# Side-chain swaps in a minibinder against a peptidase C39 domain protein

The starting design is an 89-residue helical minibinder that rests its fourth and fifth helices against a peptidase C39 domain-containing protein from the Terrabacteria group. Every complex described here is a computed model, so both the contacts and the binding outcomes are predictions rather than measurements.

Target sequence: MSRLILPVPHIQQRQQGDCLVACAVMLLQYLGRPADYKALSKLLQVRPHIGTPAANIRNLETLGVTVIYTQGTWADLEHHLAHNRPCLALVQTGELPYWQERTEHAVVVVGLDETFVYLNDPDFPDAPIQTPRNEFDLAWLEQDEHYAVLMPA

Starting binder sequence: RRLLTEDEASDRLDLFDDALADGNGDRFVRQFFTDAEIRAAAKLAGLVAAAARAYYEARRNGAPGPQIARARYKLIRLIVLLQARLARQ

Predicted starting complex, target first:
Amino acid sequence: MSRLILPVPHIQQRQQGDCLVACAVMLLQYLGRPADYKALSKLLQVRPHIGTPAANIRNLETLGVTVIYTQGTWADLEHHLAHNRPCLALVQTGELPYWQERTEHAVVVVGLDETFVYLNDPDFPDAPIQTPRNEFDLAWLEQDEHYAVLMPA
Amino acid sequence: RRLLTEDEASDRLDLFDDALADGNGDRFVRQFFTDAEIRAAAKLAGLVAAAARAYYEARRNGAPGPQIARARYKLIRLIVLLQARLARQ
């Protein structure tokens, strides 16, 4: 079977604390929806250099999309990706091999297989980043396996 | 070292009944891993210990079934991940 990697536009965050905004832009652009970075920063209530609670991703519902924000398992990520829904995942960066710092962060999962996860990480210019599954699993578990998907209303 | 599958780790959890568990996560970790292994991956072993405490406390306190199942799943996953980390060393 061919590995499915969803063609999610990569958006790099413009400042510290913007990871949720950048992920929201990626998800909205993937749906073909308007995605103004500055307007989304206000909608998600970002505090510069601090960030925003991940649950604020639900505020995107005011734009006419359905937001799922919940805890899941690997099977849930597989299911959404198989249905062309990229997944925003909350991660502890200290467990990701390409990170040098330990912080709470949001990434977009754009593909996976039994060995690797493919991430659009808004802190990096290159995408997708290939990450070993076990390292991603741990990073995600440390954030209690929270994820979000957007769907057309 | 032979790695436990998720099902094998789950079966081993069933051997440590509530009657044998005292909610001590550090003692729980020593049922799966040697002191040398714990020292070799101390941070991840600490996460296993914390997940074990959360799982047994949820059971003792009569948490809703889905919450107990989620905590058990997290514990099983952490045991498997710790094994994988140790095998890489």

Binder leucines L44, L78 and L81 gather around L138 and L141 on a target helix, and binder L47 lies against target E142. The surrounding target surface is largely acidic. From helix 4, binder K43 forms salt bridges with target E95 and E142. Along helix 5, binder R70, K74 and R77 pair with target E145, D144 and D137 respectively, while binder R85 and R88 both reach target E135.

## K43H

The first variant puts histidine in place of binder K43, which pairs with target E95 and E142 but also sits near the positive charge of target R102. Predicted binding is stronger than for the starting design, and K43H becomes the running best.

H43 hydrogen bonds to target E95 and R102 and rests against the arginine. A mostly neutral histidine probably suits this patch of mixed charge because it keeps a polar link to the acid without repelling the base.

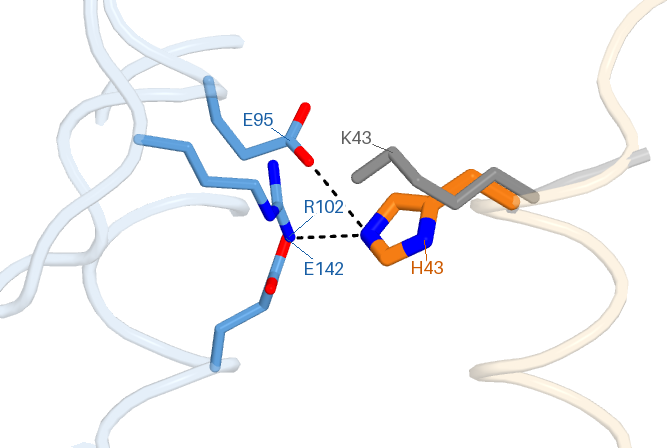
K43H near target E95, R102 and E142, with the old side chain in gray, the new one in orange and target residues in blue. Here and below, any dashes link polar atoms that lie close in one sampled model; some don't hold up in repeat predictions, and the text doesn't count them.

## H43E

Binder H43, hydrogen bonded to target E95 and R102, now becomes glutamate. This variant is predicted to bind worse than the running best, so histidine stays.

E43 loses those hydrogen bonds and brings a negative charge close to target E95. That likely outweighs the contacts gained elsewhere, between binder R70 and target G72 and between binder Y73 and the backbone of target W74.

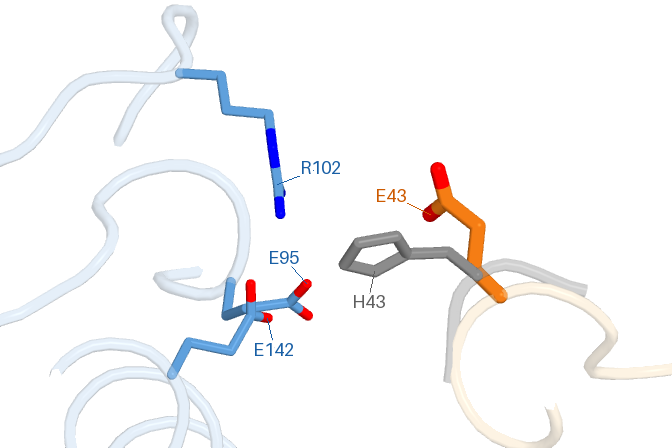
H43E shown with target E95, R102 and E142.

## R88N

Near the end of helix 5, binder R88 forms a salt bridge with target E135. Swapping it for asparagine leaves predicted binding about the same, and the swap is not kept.

N88 only grazes target N134, while binder L47 gains contact with target L138 and binder R70 with target D144. Either this outlying salt bridge contributes little, or the other adjustments offset its loss.

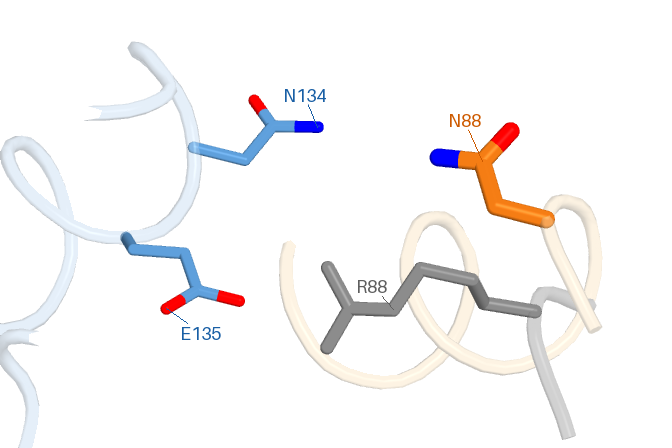
R88N beside target N134 and E135.

## L44E

Glutamate replaces binder L44, a helix 4 residue that leans on target L138. Predicted binding is weaker, and the running best keeps its leucine.

E44 gives up the L138 contact and sits near target E95. The likely cost is both a lost hydrophobic contact and a new repulsion between acids.

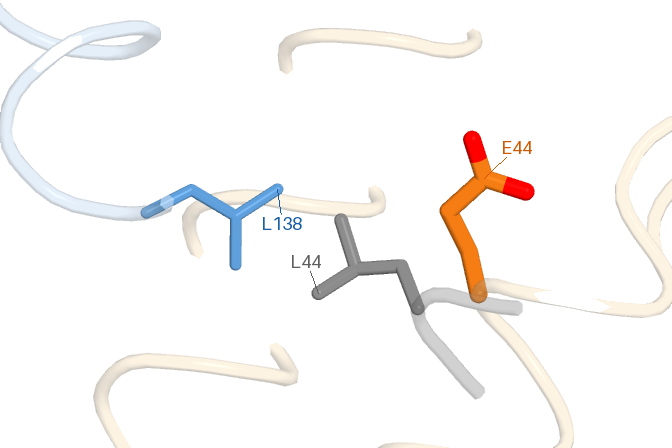
L44E next to target L138.

## L81V

Binder L81, nestled among target N134, D137 and L138, is shortened to valine. The variant is predicted to bind worse and is set aside.

Of those target residues, V81 reaches only L138. Valine is still hydrophobic, but it appears too short to fill the space between binder helix 5 and the target helix.

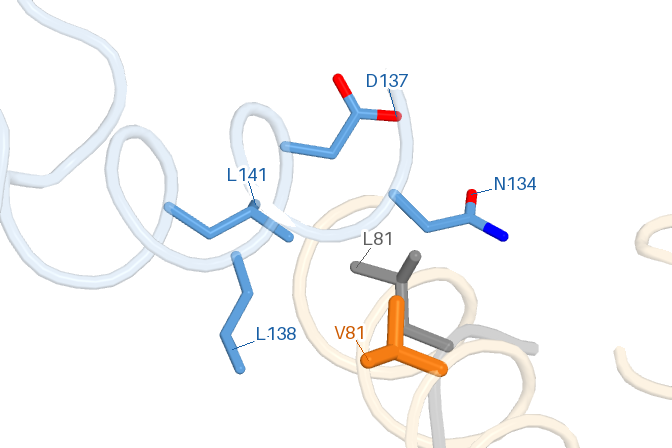
L81V among target N134, D137, L138 and L141.

## L47I

This swap turns binder L47, which lies against target E142, into its isomer isoleucine. Predicted binding weakens, so L47 remains.

I47 makes only glancing contact with target E95 and E142. Because the size is unchanged, shape is the probable cause: isoleucine branches closer to the backbone and presents its bulk differently.

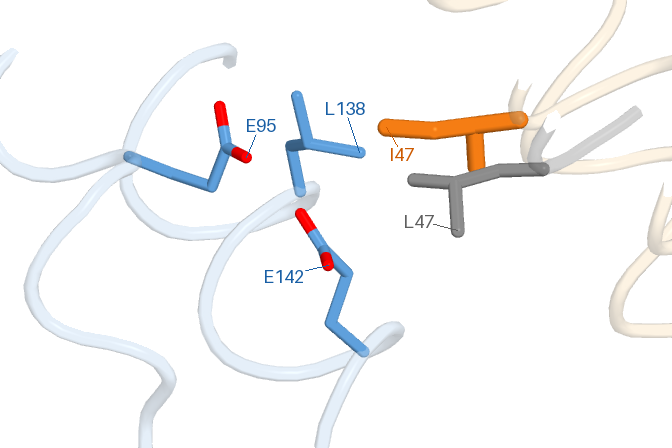
L47I with target E95, L138 and E142.

## R70N

Asparagine takes the place of binder R70 on helix 5. In the running best, this arginine touches target Q71, hydrogen bonds to the backbone of target G72 and forms a salt bridge with target E145. The result is weaker predicted binding, and the swap is dropped.

N70 finds no lasting partner on the target, and the hydrogen bond from binder H43 to target E95 also disappears. Asparagine seems to lack the reach and charge that this site calls for.

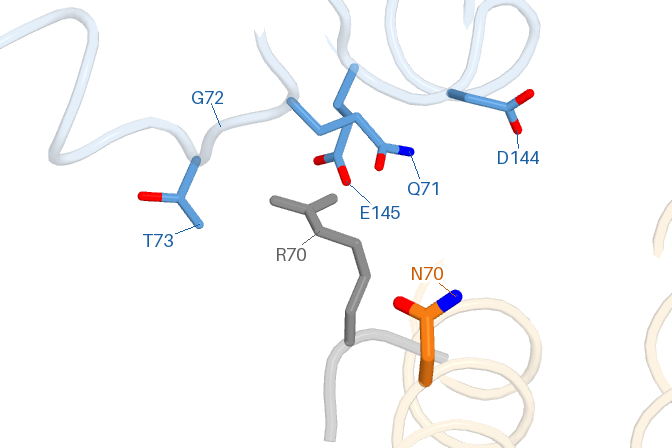
R70N near target Q71, G72, T73, D144 and E145.

## Y73H

Binder Y73, on helix 5, rests against target T73 and is changed to histidine. This variant is predicted to bind better, making K43H/Y73H the running best.

H73 takes a different partner, lying against target E145 and hydrogen bonding to it. The smaller ring plausibly places a hydrogen bond donor at a distance that suits the carboxylate.

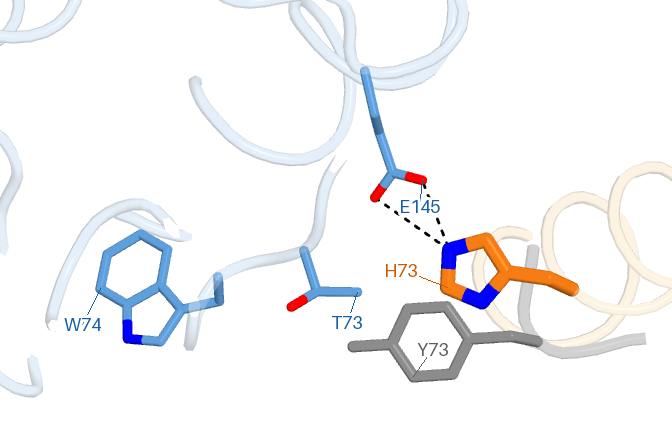
Y73H alongside target T73, W74 and E145.

## F32L

Leucine replaces binder F32, a helix 2 residue with no persistent contact to the target. Predicted binding is essentially unchanged, and F32 is retained.

L32 also stays clear of the target, which probably explains the neutral result. A hydrogen bond appears between binder R70 and target Q71, without evident benefit.

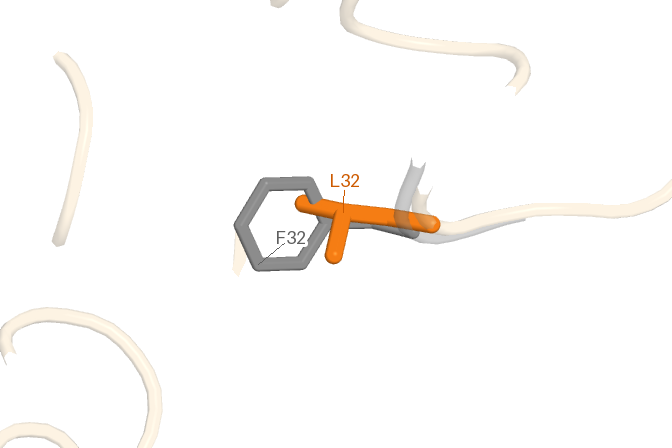
F32L, with no target residue near enough to be drawn.

## L4R/L44Y

Binder L4, in a loop that does not engage the target, becomes arginine, and binder L44, against target L138, becomes tyrosine. Predicted binding is much weaker, and neither swap goes forward.

R4 remains unengaged and Y44 still touches target L138, so the contacts do not explain the drop. Tyrosine may be too bulky here, or arginine may disturb the binder's own fold, but this variant cannot separate the possibilities.

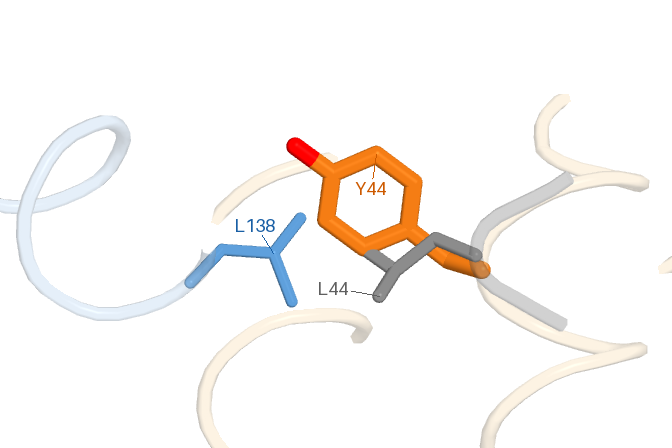
The L44Y swap beside target L138.

## K74R/R85M

Both swaps lie on helix 5. Binder K74, which touches target L141 and pairs with target D144, becomes arginine. Binder R85, paired with target E135, becomes methionine. Together they strengthen predicted binding, and the running best is now K43H/Y73H/K74R/R85M.

R74 moves its salt bridge to target E142, and M85 settles across target N134, E135 and L138. Binder H43 also comes to rest against target E95, while binder L47 loses touch with target E142. Methionine may extend the hydrophobic cluster, and arginine may find a better-placed acid, but neither swap can be credited alone.

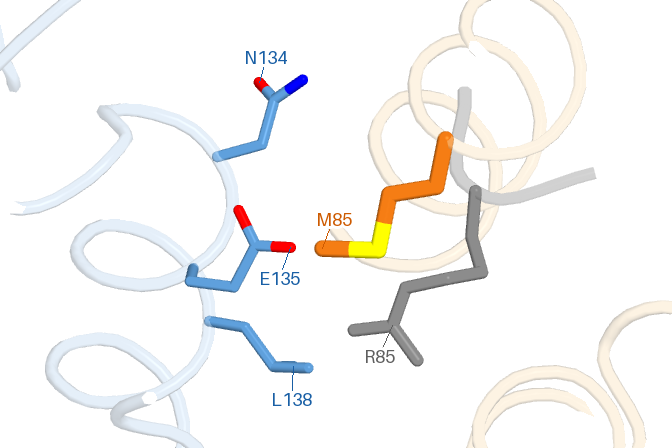
The R85M swap with target N134, E135 and L138.

## R70F

Binder R70 now hydrogen bonds to the backbone of target D144 and forms a salt bridge with target E145. With phenylalanine in its place, the design is predicted to bind far worse, so the running best stands.

F70 lies against target D144 but can make neither polar interaction. Binder R74 switches from target E142 to D144, and binder L47 meets target L138. Aromatic bulk appears to be a poor substitute for a positive charge beside this acidic loop.

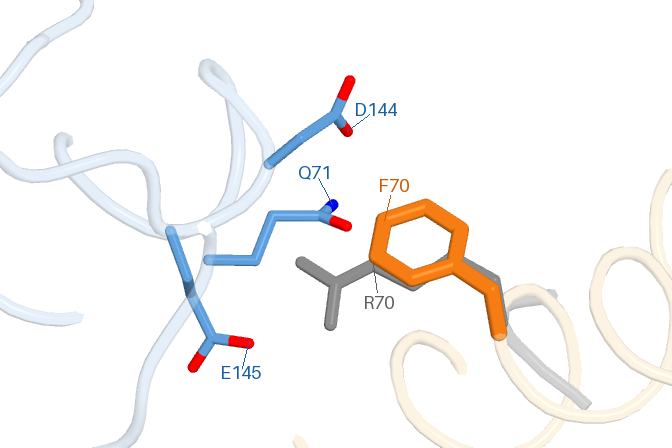
R70F near target Q71, D144 and E145.

## R70I/R74A

Isoleucine replaces binder R70, the partner of target D144 and E145, and alanine replaces binder R74, the partner of target E142. Predicted binding is far weaker, and both arginines stay.

I70 holds no stable contact, A74 just brushes target L141, and binder H43 no longer rests against target E95. Removing positive charge opposite this acidic stretch is the likely cause, although each swap's share is unknown.

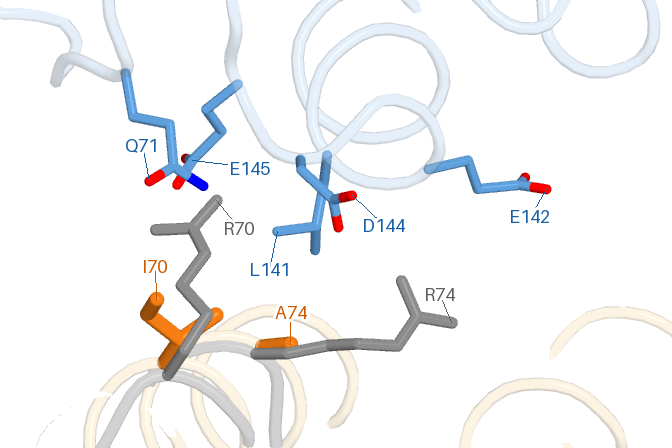
R70I/R74A with target Q71, L141, E142, D144 and E145.

## R70K/R88Y

Here binder R70 exchanges its links to the target D144 backbone and E145 for a lysine side chain, while binder R88, paired with target E135, becomes tyrosine. The variant is predicted to bind worse and is not carried forward.

K70 forms a salt bridge with target D144 in place of arginine's contacts. Y88 leans on target T115, and binder L47 picks up target L138. Since R88N makes little difference in an earlier design, suspicion falls on the lysine, which keeps the charge but lacks arginine's broad hydrogen bonding group. A cost from the tyrosine cannot be excluded.

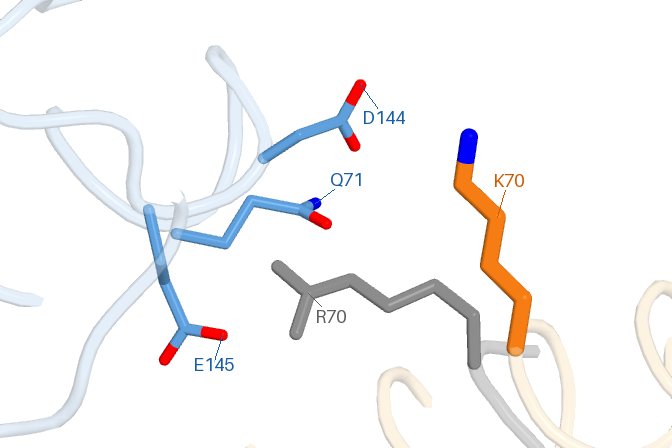
The R70K swap beside target Q71, D144 and E145.

## R70N/L78V

Binder R70, at target D144 and E145, again becomes asparagine, this time with valine replacing binder L78, which sits against target L141. Predicted binding is much weaker, and the running best is unchanged.

N70 only skims target Q71 and D144, and V78 scarcely reaches target L141. Binder R74 leaves target E142 for D144 and the L141 backbone, and binder L47 takes over from L44 at target L138. The drop is larger than for R70N alone, which hints that L78's length matters too, though the parent designs differ.

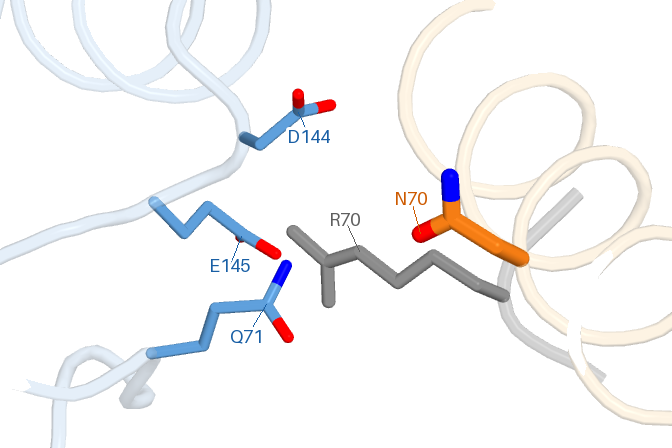
The R70N swap with target Q71, D144 and E145.

## K43H/Y73H/K74R/R85M

The best design overall carries K43H/Y73H/K74R/R85M. It is predicted to bind far better than the starting design, and its interface is modelled with confidence.

Final binder sequence: RRLLTEDEASDRLDLFDDALADGNGDRFVRQFFTDAEIRAAAHLAGLVAAAARAYYEARRNGAPGPQIARARHRLIRLIVLLQAMLARQ

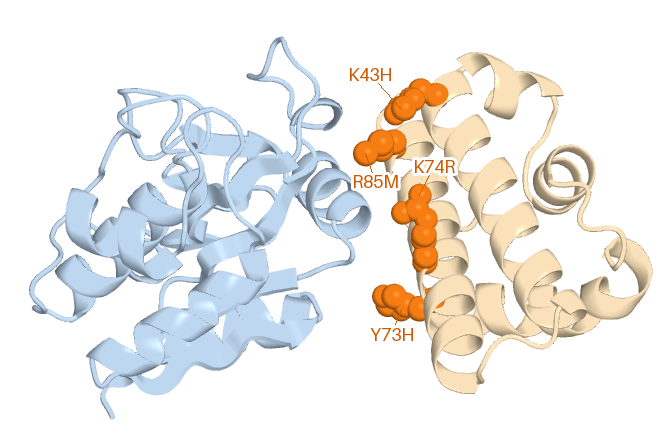
The whole final complex, with the target in pale blue, the binder in pale orange and the side chains that differ from the start as orange spheres.

The predictions favor a binder that covers target L138 and L141 with long aliphatic side chains: leucine at binder positions 44, 78 and 81, joined by methionine at 85. Leucine is also preferred to isoleucine at 47, although it has no lasting target contact in the final model.

Around that center, they favor polar side chains matched to the target's acids. Binder R70 links the target D144 backbone and E145, and every variant that replaces it is predicted to bind worse. Histidine suits binder position 43, between target E95 and R102, and position 73, beside target E145. Binder R74 pairs with target E142, though its gain over lysine is seen only together with M85. Binder R77, never swapped, reaches target D137, L141 and E145, while the salt bridge from binder R88 appears dispensable.

The predictions argue against acids at binder positions 43 and 44, where they face target E95, against shortening the central leucines to valine, and against giving up the arginine at binder position 70.